The binder in this example covers a surface of the bacterial endoribonuclease YbeY where a helix lies beside a group of β-strands. The helix displays arginines alongside nonpolar side chains, and the strands offer a mixture of aromatic, aliphatic and polar groups.

The target sequence is: MGSRSRGNQIAVASAGVRVPLGAKLLRQIVEAVLEKERKSGAMVNLTFLSAGRMRSLHRRAFGRSSLTDVIAFSLAHGGTVVGDIYICPQVARKNAKELGVRFREEIVRLVVHGTLHVLGYDHPEGEARQRSPMWLRQERYVRSLAS

The starting binder, a helical miniprotein of 94 residues, is: MEALDKLNEKQREIAFLSFFLVLKNSLKAVEKAEDPKEYILDAYKEHLGIQAEANIDYTEEEKDLFVAVIKELLEAMSDDEFKELKKVMKKYSR

Structure prediction before any mutation:
């Protein structure tokens, strides 16, 4: 049974796709990141999308036709963190195979990544991404939460 | 408007914050659209529909009320006000 720590509200949904973690665990992962980042009162929606819906969202938001693994949006209004995280499990499964990690671990990584973006973290594009403070922070969380 | 009066304070906050997120997420498409206000209202409807399909709790009545509130907001907004809102979404909400 999930609980609301610090008054954070976390909604998890799948739009007709299979996800290798249950909604309770997914909420706990987002909550754990928010707690370690000392956030309360946050409102976060985590939605898993089919490839078609993710492609449509990517086009709508950024004018791009390519498929991507995660898109995160945030709005800080009146001190309240509000964010949406969209993840495509189909791309995550492909990433996991290419990286030699379990599908579940890659999903955790994308959830952590999206949550950090909602909190205002960012990173450069390309290879410098993996040396960024955000990436290093992400990987610490992944080691803790995916084990 | 009557739709706004039917929402409690938390529902109103969610309706407007959801709209601002959708606008931020759709800025490039809005700039290309033949009818930008119609485009963003349709994008808002799609956003709410995705969340409803994914079991995030919106009744059909709540969805309809959120859409009605945002439609009236867009109709009341001048072209200059809408342009200014887009600038704010680009600058301060990243």
């Amino acid at each position: 049974m999930g609980s609301r720590s610090r008054g954070n509200q976390i909604a998890v949904a799948s739009a007709g796709v299979r996800v290798p973690l249950g909604a309770k665990l997914l909420r706990q992962i987002v909550e754990a990141v928010l707690e370690k980042e000392r956030k309360s009162g946050a409102m976060v929606n985590l939605t898993f999308l089919s490839a078609g819906r993710m492609r449509s969202l990517h086009r709508r938001a950024f004018g791009r036709s390519s498929l991507t693994d995660v898109i995160a949006f945030s709005l800080a209004h009146g001190g309240t963190v509000v964010g949406d995280i969209y993840i495509c499990p189909q791309v995550a499964r492909k990433n996991a195979k290419e990286l030699g990690v379990r599908f579940r671990e890659e999903i955790v990584r994308l959830v952590v990544h999206g949550t950090l973006h909602v909190l205002g973290y960012d990173h450069p594009e390309g290879e410098a991404r993996q040396r960024s403070p955000m990436w290093l922070r992400q990987e610490r969380y992944v080691r803790s939460l995916a084990s | 408007m009557e739709a706004l009066d039917k929402l409690n304070e938390k529902q109103r906050e969610i309706a407007f914050l959801s709209f601002f997120l959708v606008l931020k997420n759709s800025l490039k498409a809005v700039e290309k659209a033949e009818d930008p206000k119609e485009y963003i209202l349709d994008a808002y409807k799609e956003h709410l529909g995705i969340q409803a399909e994914a079991n995030i709790d919106y009744t059909e009545e709540e969805k309809d009320l959120f859409v009605a509130v945002i439609k009236e907001l867009l109709e009341a907004m001048s072209d200059d006000e809408f342009k200014e809102l887009k600038k704010v979404m680009k600058k301060y909400s990243r």

Every structure and every change in binding described here comes from computation, and none has been observed in an experiment. Each candidate is compared with the parent sequence, the best design up to that point. The model cannot place the starting binder on the target with confidence.

The first candidate combines L17→T and N25→D in the binder's second helix, and its predicted affinity is lower. One mutation trades a nonpolar side chain for a smaller polar one, and the other adds a negative charge. The binder's position remains uncertain, so contacts cannot explain the loss.

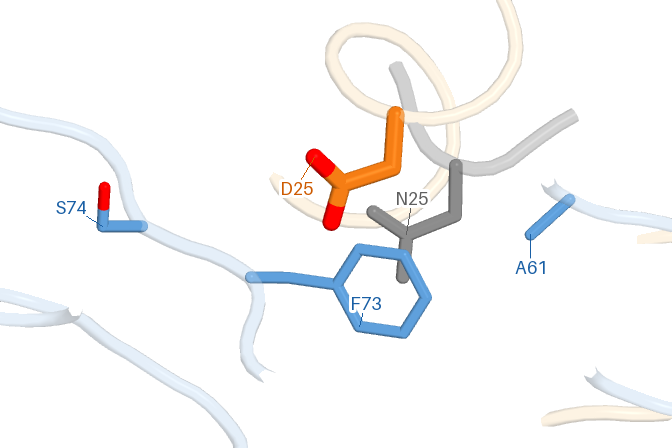
Binder mutation N25→D near target A61, F73 and S74, with the old side chain in gray, the new one in orange and target residues in blue. These views use one predicted model apiece and draw its polar contacts as dashes; only those that persist from model to model count as bonds in the text.

Pairing N25→W in the second helix with I50→D in the third gives what is expected to be a weaker binder. A large ring replaces an amide, and a charge replaces a hydrocarbon. With no reliable model of either complex, the effect cannot be assigned to one mutation.

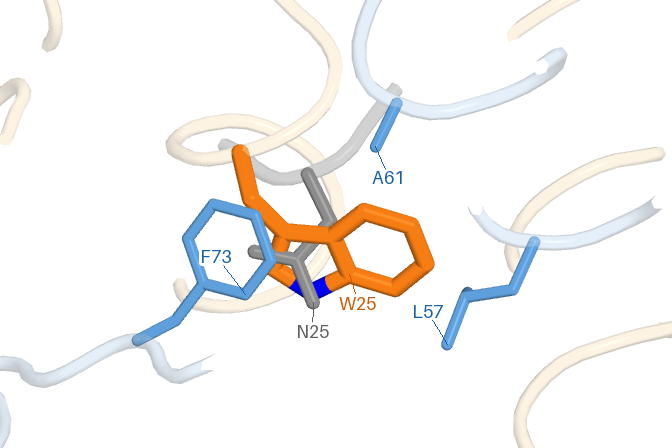
Binder mutation N25→W with target L57, A61 and F73.

With A43→E alone, in the third helix, predicted affinity is lower. Glutamate adds both bulk and charge where there was only a methyl group. Either could be unwelcome, but the binding mode is still unresolved.

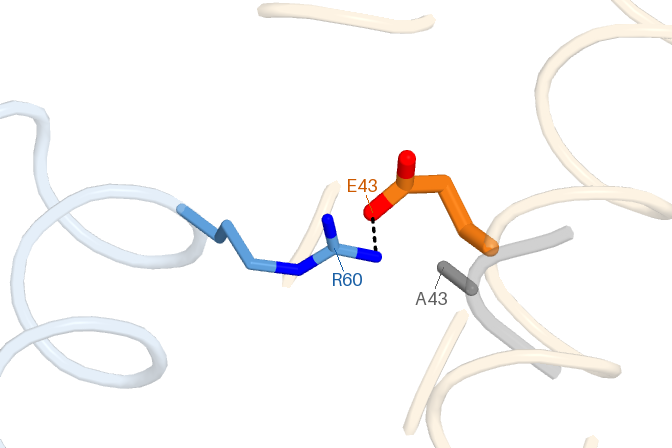
Binder mutation A43→E with target R60.

The candidate carrying N25→L and A54→I is expected to be a weaker binder. These mutations make the second and third helices more hydrophobic, yet no well-defined complex emerges. The parent sequence is still the starting design.

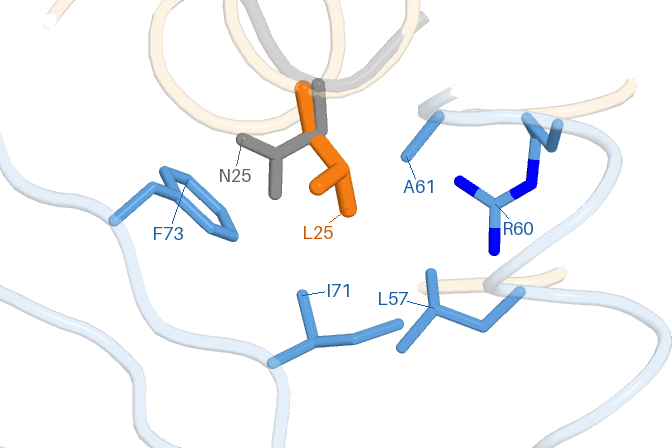
Binder mutation N25→L with target L57, R60, A61, I71 and F73.

For E84→A, in the binder's fifth helix, predicted affinity is higher, and this candidate becomes the parent sequence. The model now places the binder on the target, although the new alanine makes no consistent contact with it. The benefit may be indirect, since alanine favors helices and removes a charge, but the contacts do not account for it.

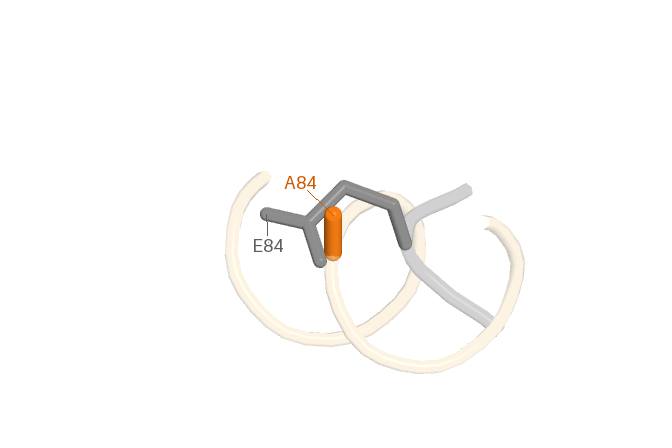
Binder mutation E84→A, with no target residue near enough to be drawn.

Introducing D42→W in the third helix makes predicted affinity much lower. The aspartate only grazes target R60, and with tryptophan the binder loses its defined position. A small acid plausibly suits the neighborhood of an arginine better than a bulky, uncharged ring does.

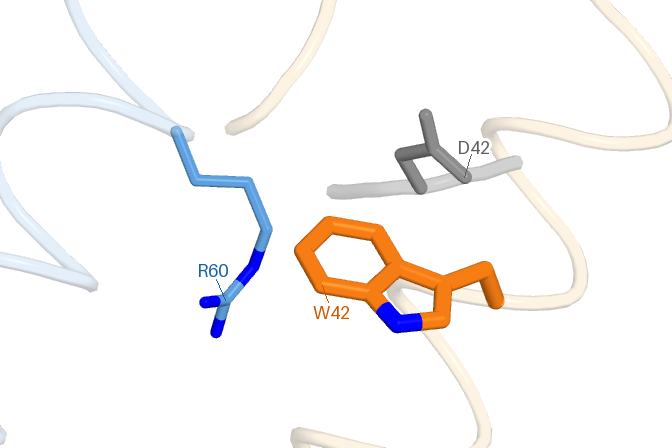
Binder mutation D42→W with target R60.

The combination of N25→D and Y39→F is expected to be a much stronger binder, and both mutations enter the parent sequence. Like the asparagine, D25 rests against target F73 and hydrogen-bonds to the backbone of target S74, but it also reaches target F62. In the third helix, Y39 had touched target R60 and hydrogen-bonded to the backbone of target R59, R60 and G63. F39, lacking the hydroxyl, lies against target A61 instead.

Neighboring contacts shift too. Binder D42 forms a salt bridge with target R60, binder A43 meets target A61, and binder L21 exchanges target D84 for V82, while binder K24 loses a hydrogen bond to target S74. The helices may be seating themselves better, but neither mutation can take the credit alone. N25→D also appeared in the first candidate, with a different partner and parent, so its value cannot be read from either pair.

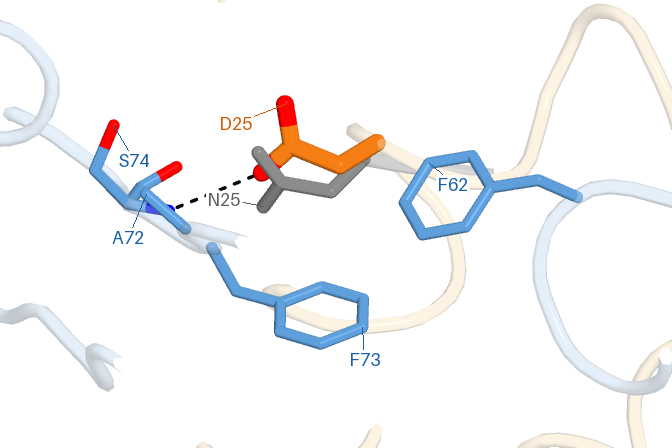
Binder mutation N25→D with target F62, A72, F73 and S74.

With F39→L, the candidate is expected to be a weaker binder. Phenylalanine sits against target A61, whereas leucine only brushes R60 and A61. The smaller side chain is just as nonpolar in character, but it apparently lacks the reach to cover this part of the target helix.

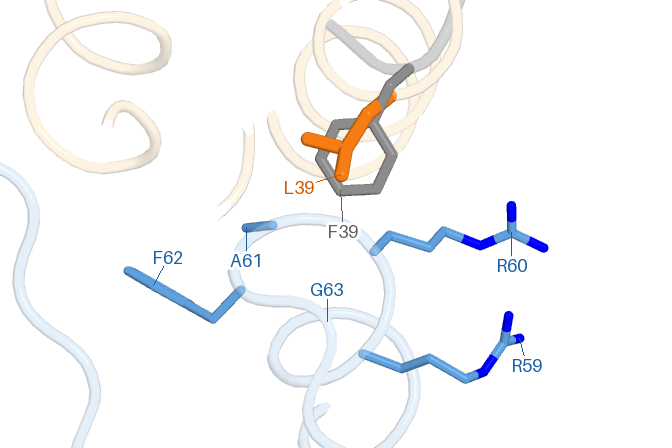
Binder mutation F39→L with target R59, R60, A61, F62 and G63.

When K24→A and D25→F are made together in the second helix, predicted affinity is much lower. The lysine lies along target S74 and L75, and in the parent's model both it and the aspartate hydrogen-bond to the S74 backbone. Alanine scarcely reaches L75, and phenylalanine retains only the contact with target F73.

The binder's S26, A29 and F39 also lose their hold on target A61 and F62. A new backbone hydrogen bond between binder R94 and target S74 evidently does not compensate. Losing the polar anchors at the strand is a likely cause, although the two mutations cannot be separated.

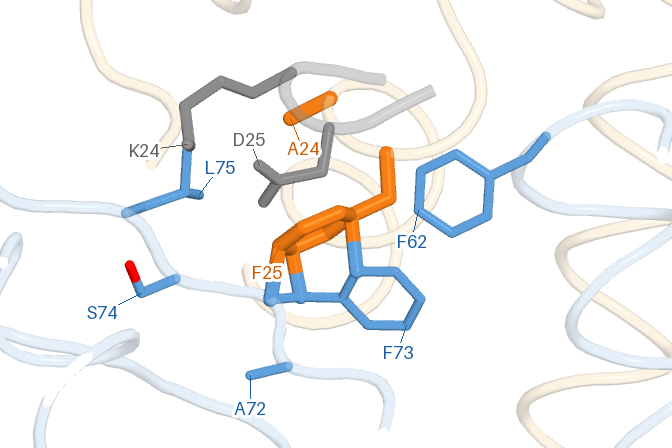
Binder mutations D25→F and K24→A with target F62, A72, F73, S74 and L75.

The mutation L21→F, in the second helix, yields a candidate expected to be a much weaker binder. Leucine nestles among target F73, S74, L75 and V82. Phenylalanine no longer reaches V82, and binder K24 stops lying against S74. A rigid, flat ring seems to be the wrong shape for this site.

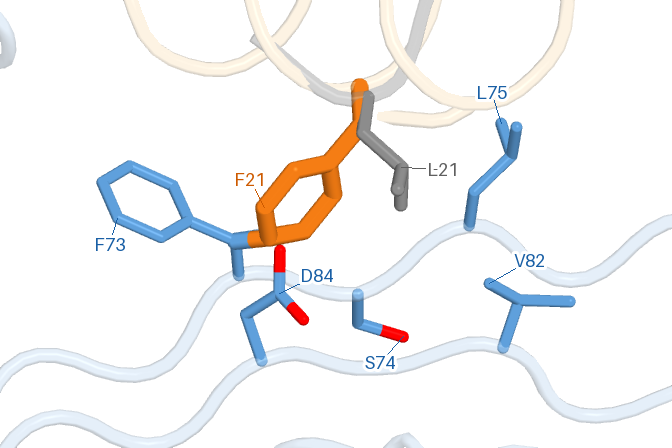
Binder mutation L21→F with target F73, S74, L75, V82 and D84.

At the same position, L21→Q makes predicted affinity much lower. The leucine's contacts give way to a complex that the model cannot settle. Glutamine is flexible, but its amide would probably have to shed water to sit among target F73, L75 and V82, whose side chains offer no hydrogen bonds in return.

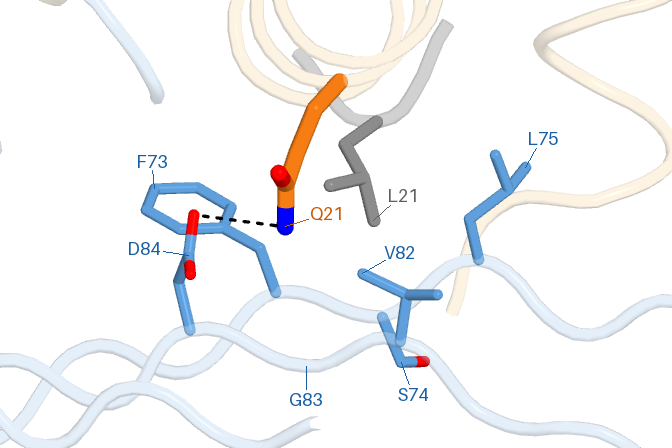
Binder mutation L21→Q with target F73, S74, L75, V82, G83 and D84.

A candidate with S26→K in the second helix and E46→G in the third is expected to be a much weaker binder. In the parent, S26 hydrogen-bonds to the backbone of target A61. E46 lies along target S56, L57 and R60, with a hydrogen bond to the serine and a salt bridge to the arginine. The binder now adopts a different orientation, in which neither new residue keeps a lasting contact. Both mutations remove links to the target helix, and glycine may also loosen the binder's own helix.

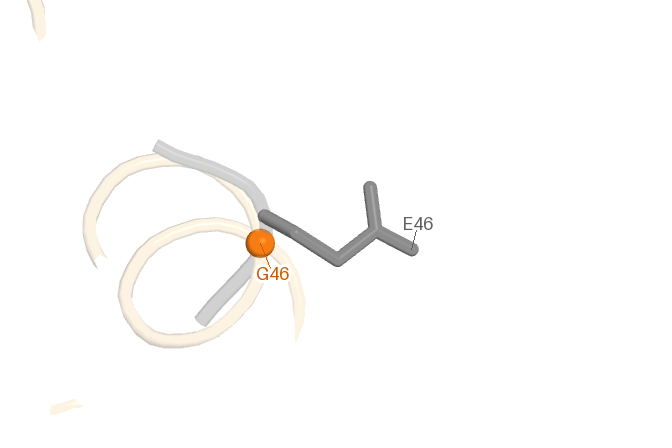
Binder mutation E46→G, with the earlier binder superimposed on the new pose and no target residue near enough to be drawn.

For A29→I, in the second helix, predicted affinity is much lower. The alanine touches target F62, and with isoleucine the binder can no longer be placed reliably. A methyl group may be all that fits here, so that a larger, branched side chain pushes the surfaces apart.

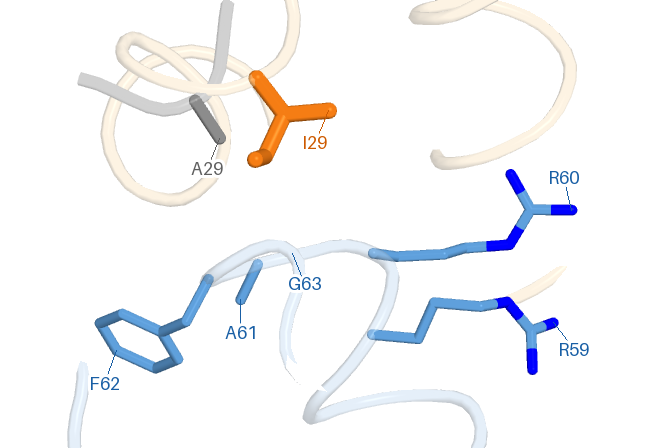
Binder mutation A29→I with target R59, R60, A61, F62 and G63.

Together, L17→N and E46→D give what is expected to be a much weaker binder. The parent's L17 contacts target V82 and its E46 engages target S56, L57 and R60, but the candidate has no dependable binding mode. Asparagine is a poor partner for valine, and aspartate keeps the charge of glutamate while shortening its reach. Either change, or both, could be responsible.

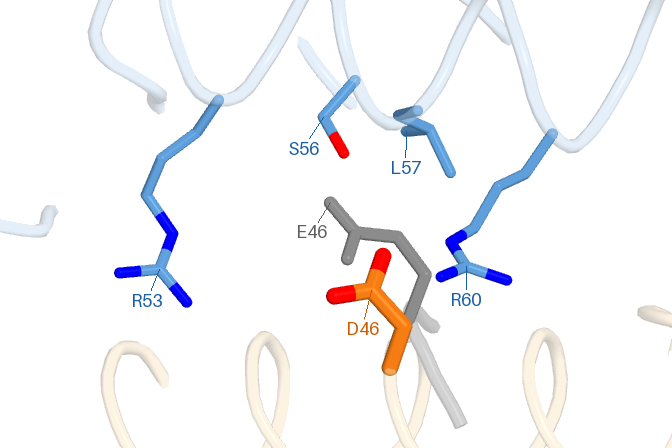
Binder mutation E46→D with target R53, S56, L57 and R60.

With Y92→F, in the fifth helix, predicted affinity is much lower. The tyrosine leans on target L75, and removing just its hydroxyl leaves the binder's placement uncertain. The hydroxyl has no modelled hydrogen bond to the target, so the contacts do not explain the size of this effect.

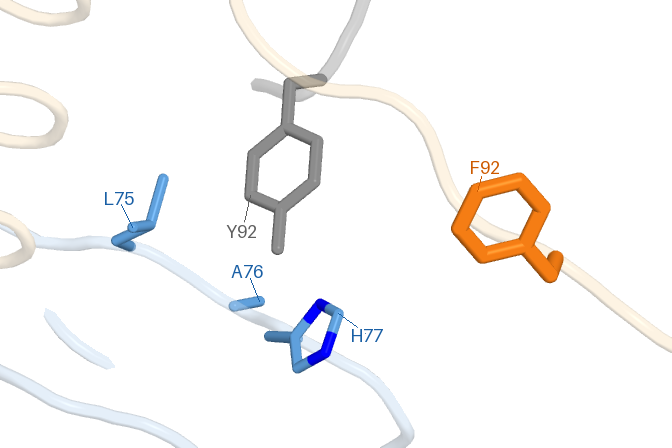
Binder mutation Y92→F, superimposed on the earlier design's pose, with target L75, A76 and H77.

The mutation F20→L, in the second helix, leaves predicted affinity essentially unchanged. Both side chains merely skim target L75, which suggests a position at the rim of the interface. Binder F39 gains a contact with target R60, to no evident benefit, and the parent sequence keeps F20.

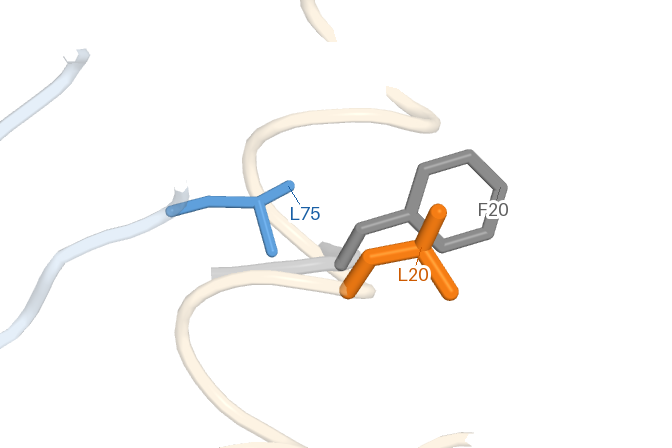
Binder mutation F20→L with target L75.

The candidate with L21→M is expected to be a stronger binder, and it becomes the parent sequence. Methionine keeps the leucine's contacts with target F73, S74 and V82, gives up L75, and extends to G83 and D84. Binder K24 lies less closely against S74. Methionine is nonpolar, unlike glutamine, and pliable, unlike phenylalanine, which may let it follow the surface of the strands.

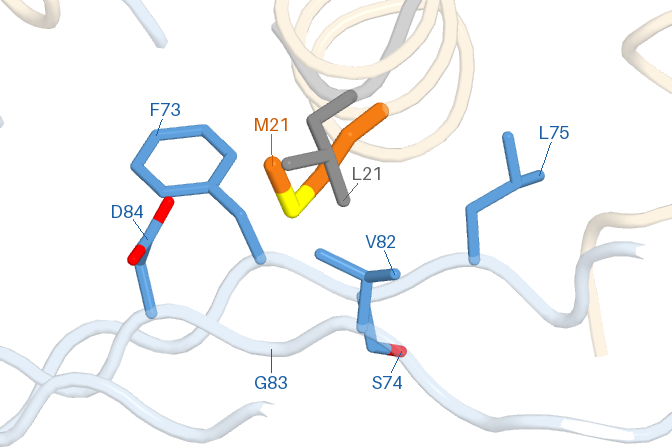
Binder mutation L21→M with target F73, S74, L75, V82, G83 and D84.

Combining D25→E in the second helix with H47→N in the third makes predicted affinity much lower. The longer E25 still touches target F73 but loses the hydrogen bond to the S74 backbone. It instead contacts target Y86 and D84, hydrogen-bonding to the tyrosine and bringing two negative charges together, while its backbone bonds to that of target A61.

The histidine had rested against target F73 and Y86 and hydrogen-bonded to D84 and Y86, whereas asparagine keeps only the bond to Y86. Binder K24 also loses target L75, although binder M21 regains it and binder R94 forms a salt bridge with target D122. Charge repulsion and the missing ring are both plausible causes, and the parent sequence stands.

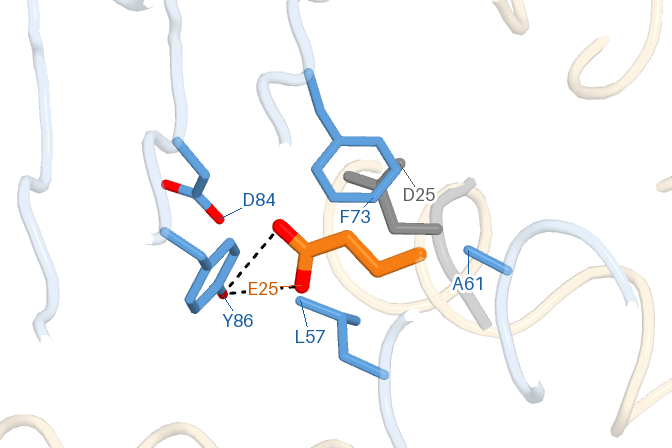
Binder mutation D25→E, with the earlier binder superimposed on the new pose, and target L57, A61, F73, D84 and Y86.

The best design overall carries L21→M, N25→D, Y39→F and E84→A. It has a confidently modelled interface and is expected to be a much stronger binder than the starting design.

Its sequence is: MEALDKLNEKQREIAFLSFFMVLKDSLKAVEKAEDPKEFILDAYKEHLGIQAEANIDYTEEEKDLFVAVIKELLEAMSDDEFKALKKVMKKYSR

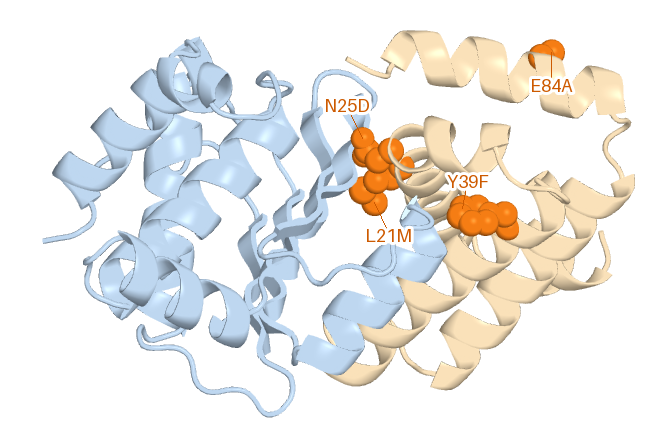
The final complex, with the target in pale blue, the binder in pale orange and the side chains that differ from the start as orange spheres.

On the target's strands, the predictions favor a flexible, nonpolar side chain at binder position 21, with methionine ahead of leucine. Beside it, binder K24 and D25 hydrogen-bond to the backbone of target S74, and binder H47 fits against target F73 and Y86 while bonding to D84. Those three were changed only in pairs of mutations, so their individual worth is less certain. Tyrosine is preferred to phenylalanine at binder position 92, against target L75, and alanine to glutamate at position 84, away from the interface.

Along the target's helix, the predictions favor small or snugly fitting residues at A61 and F62, namely binder S26, A29 and A43, with the ring of F39 alongside. They also favor acids facing the arginines, with binder D42 and E46 pairing with target R60. Binder E53 likewise pairs with target R53, though it is never varied, and binder I50 adds nonpolar contact with target L49 and L57.

The changes to avoid, by these predictions, are a rigid ring or a polar amide at binder position 21, added bulk at 29 or 42, and a smaller side chain at 39. Shortening E46 and bringing an acid close to target D84 also look risky.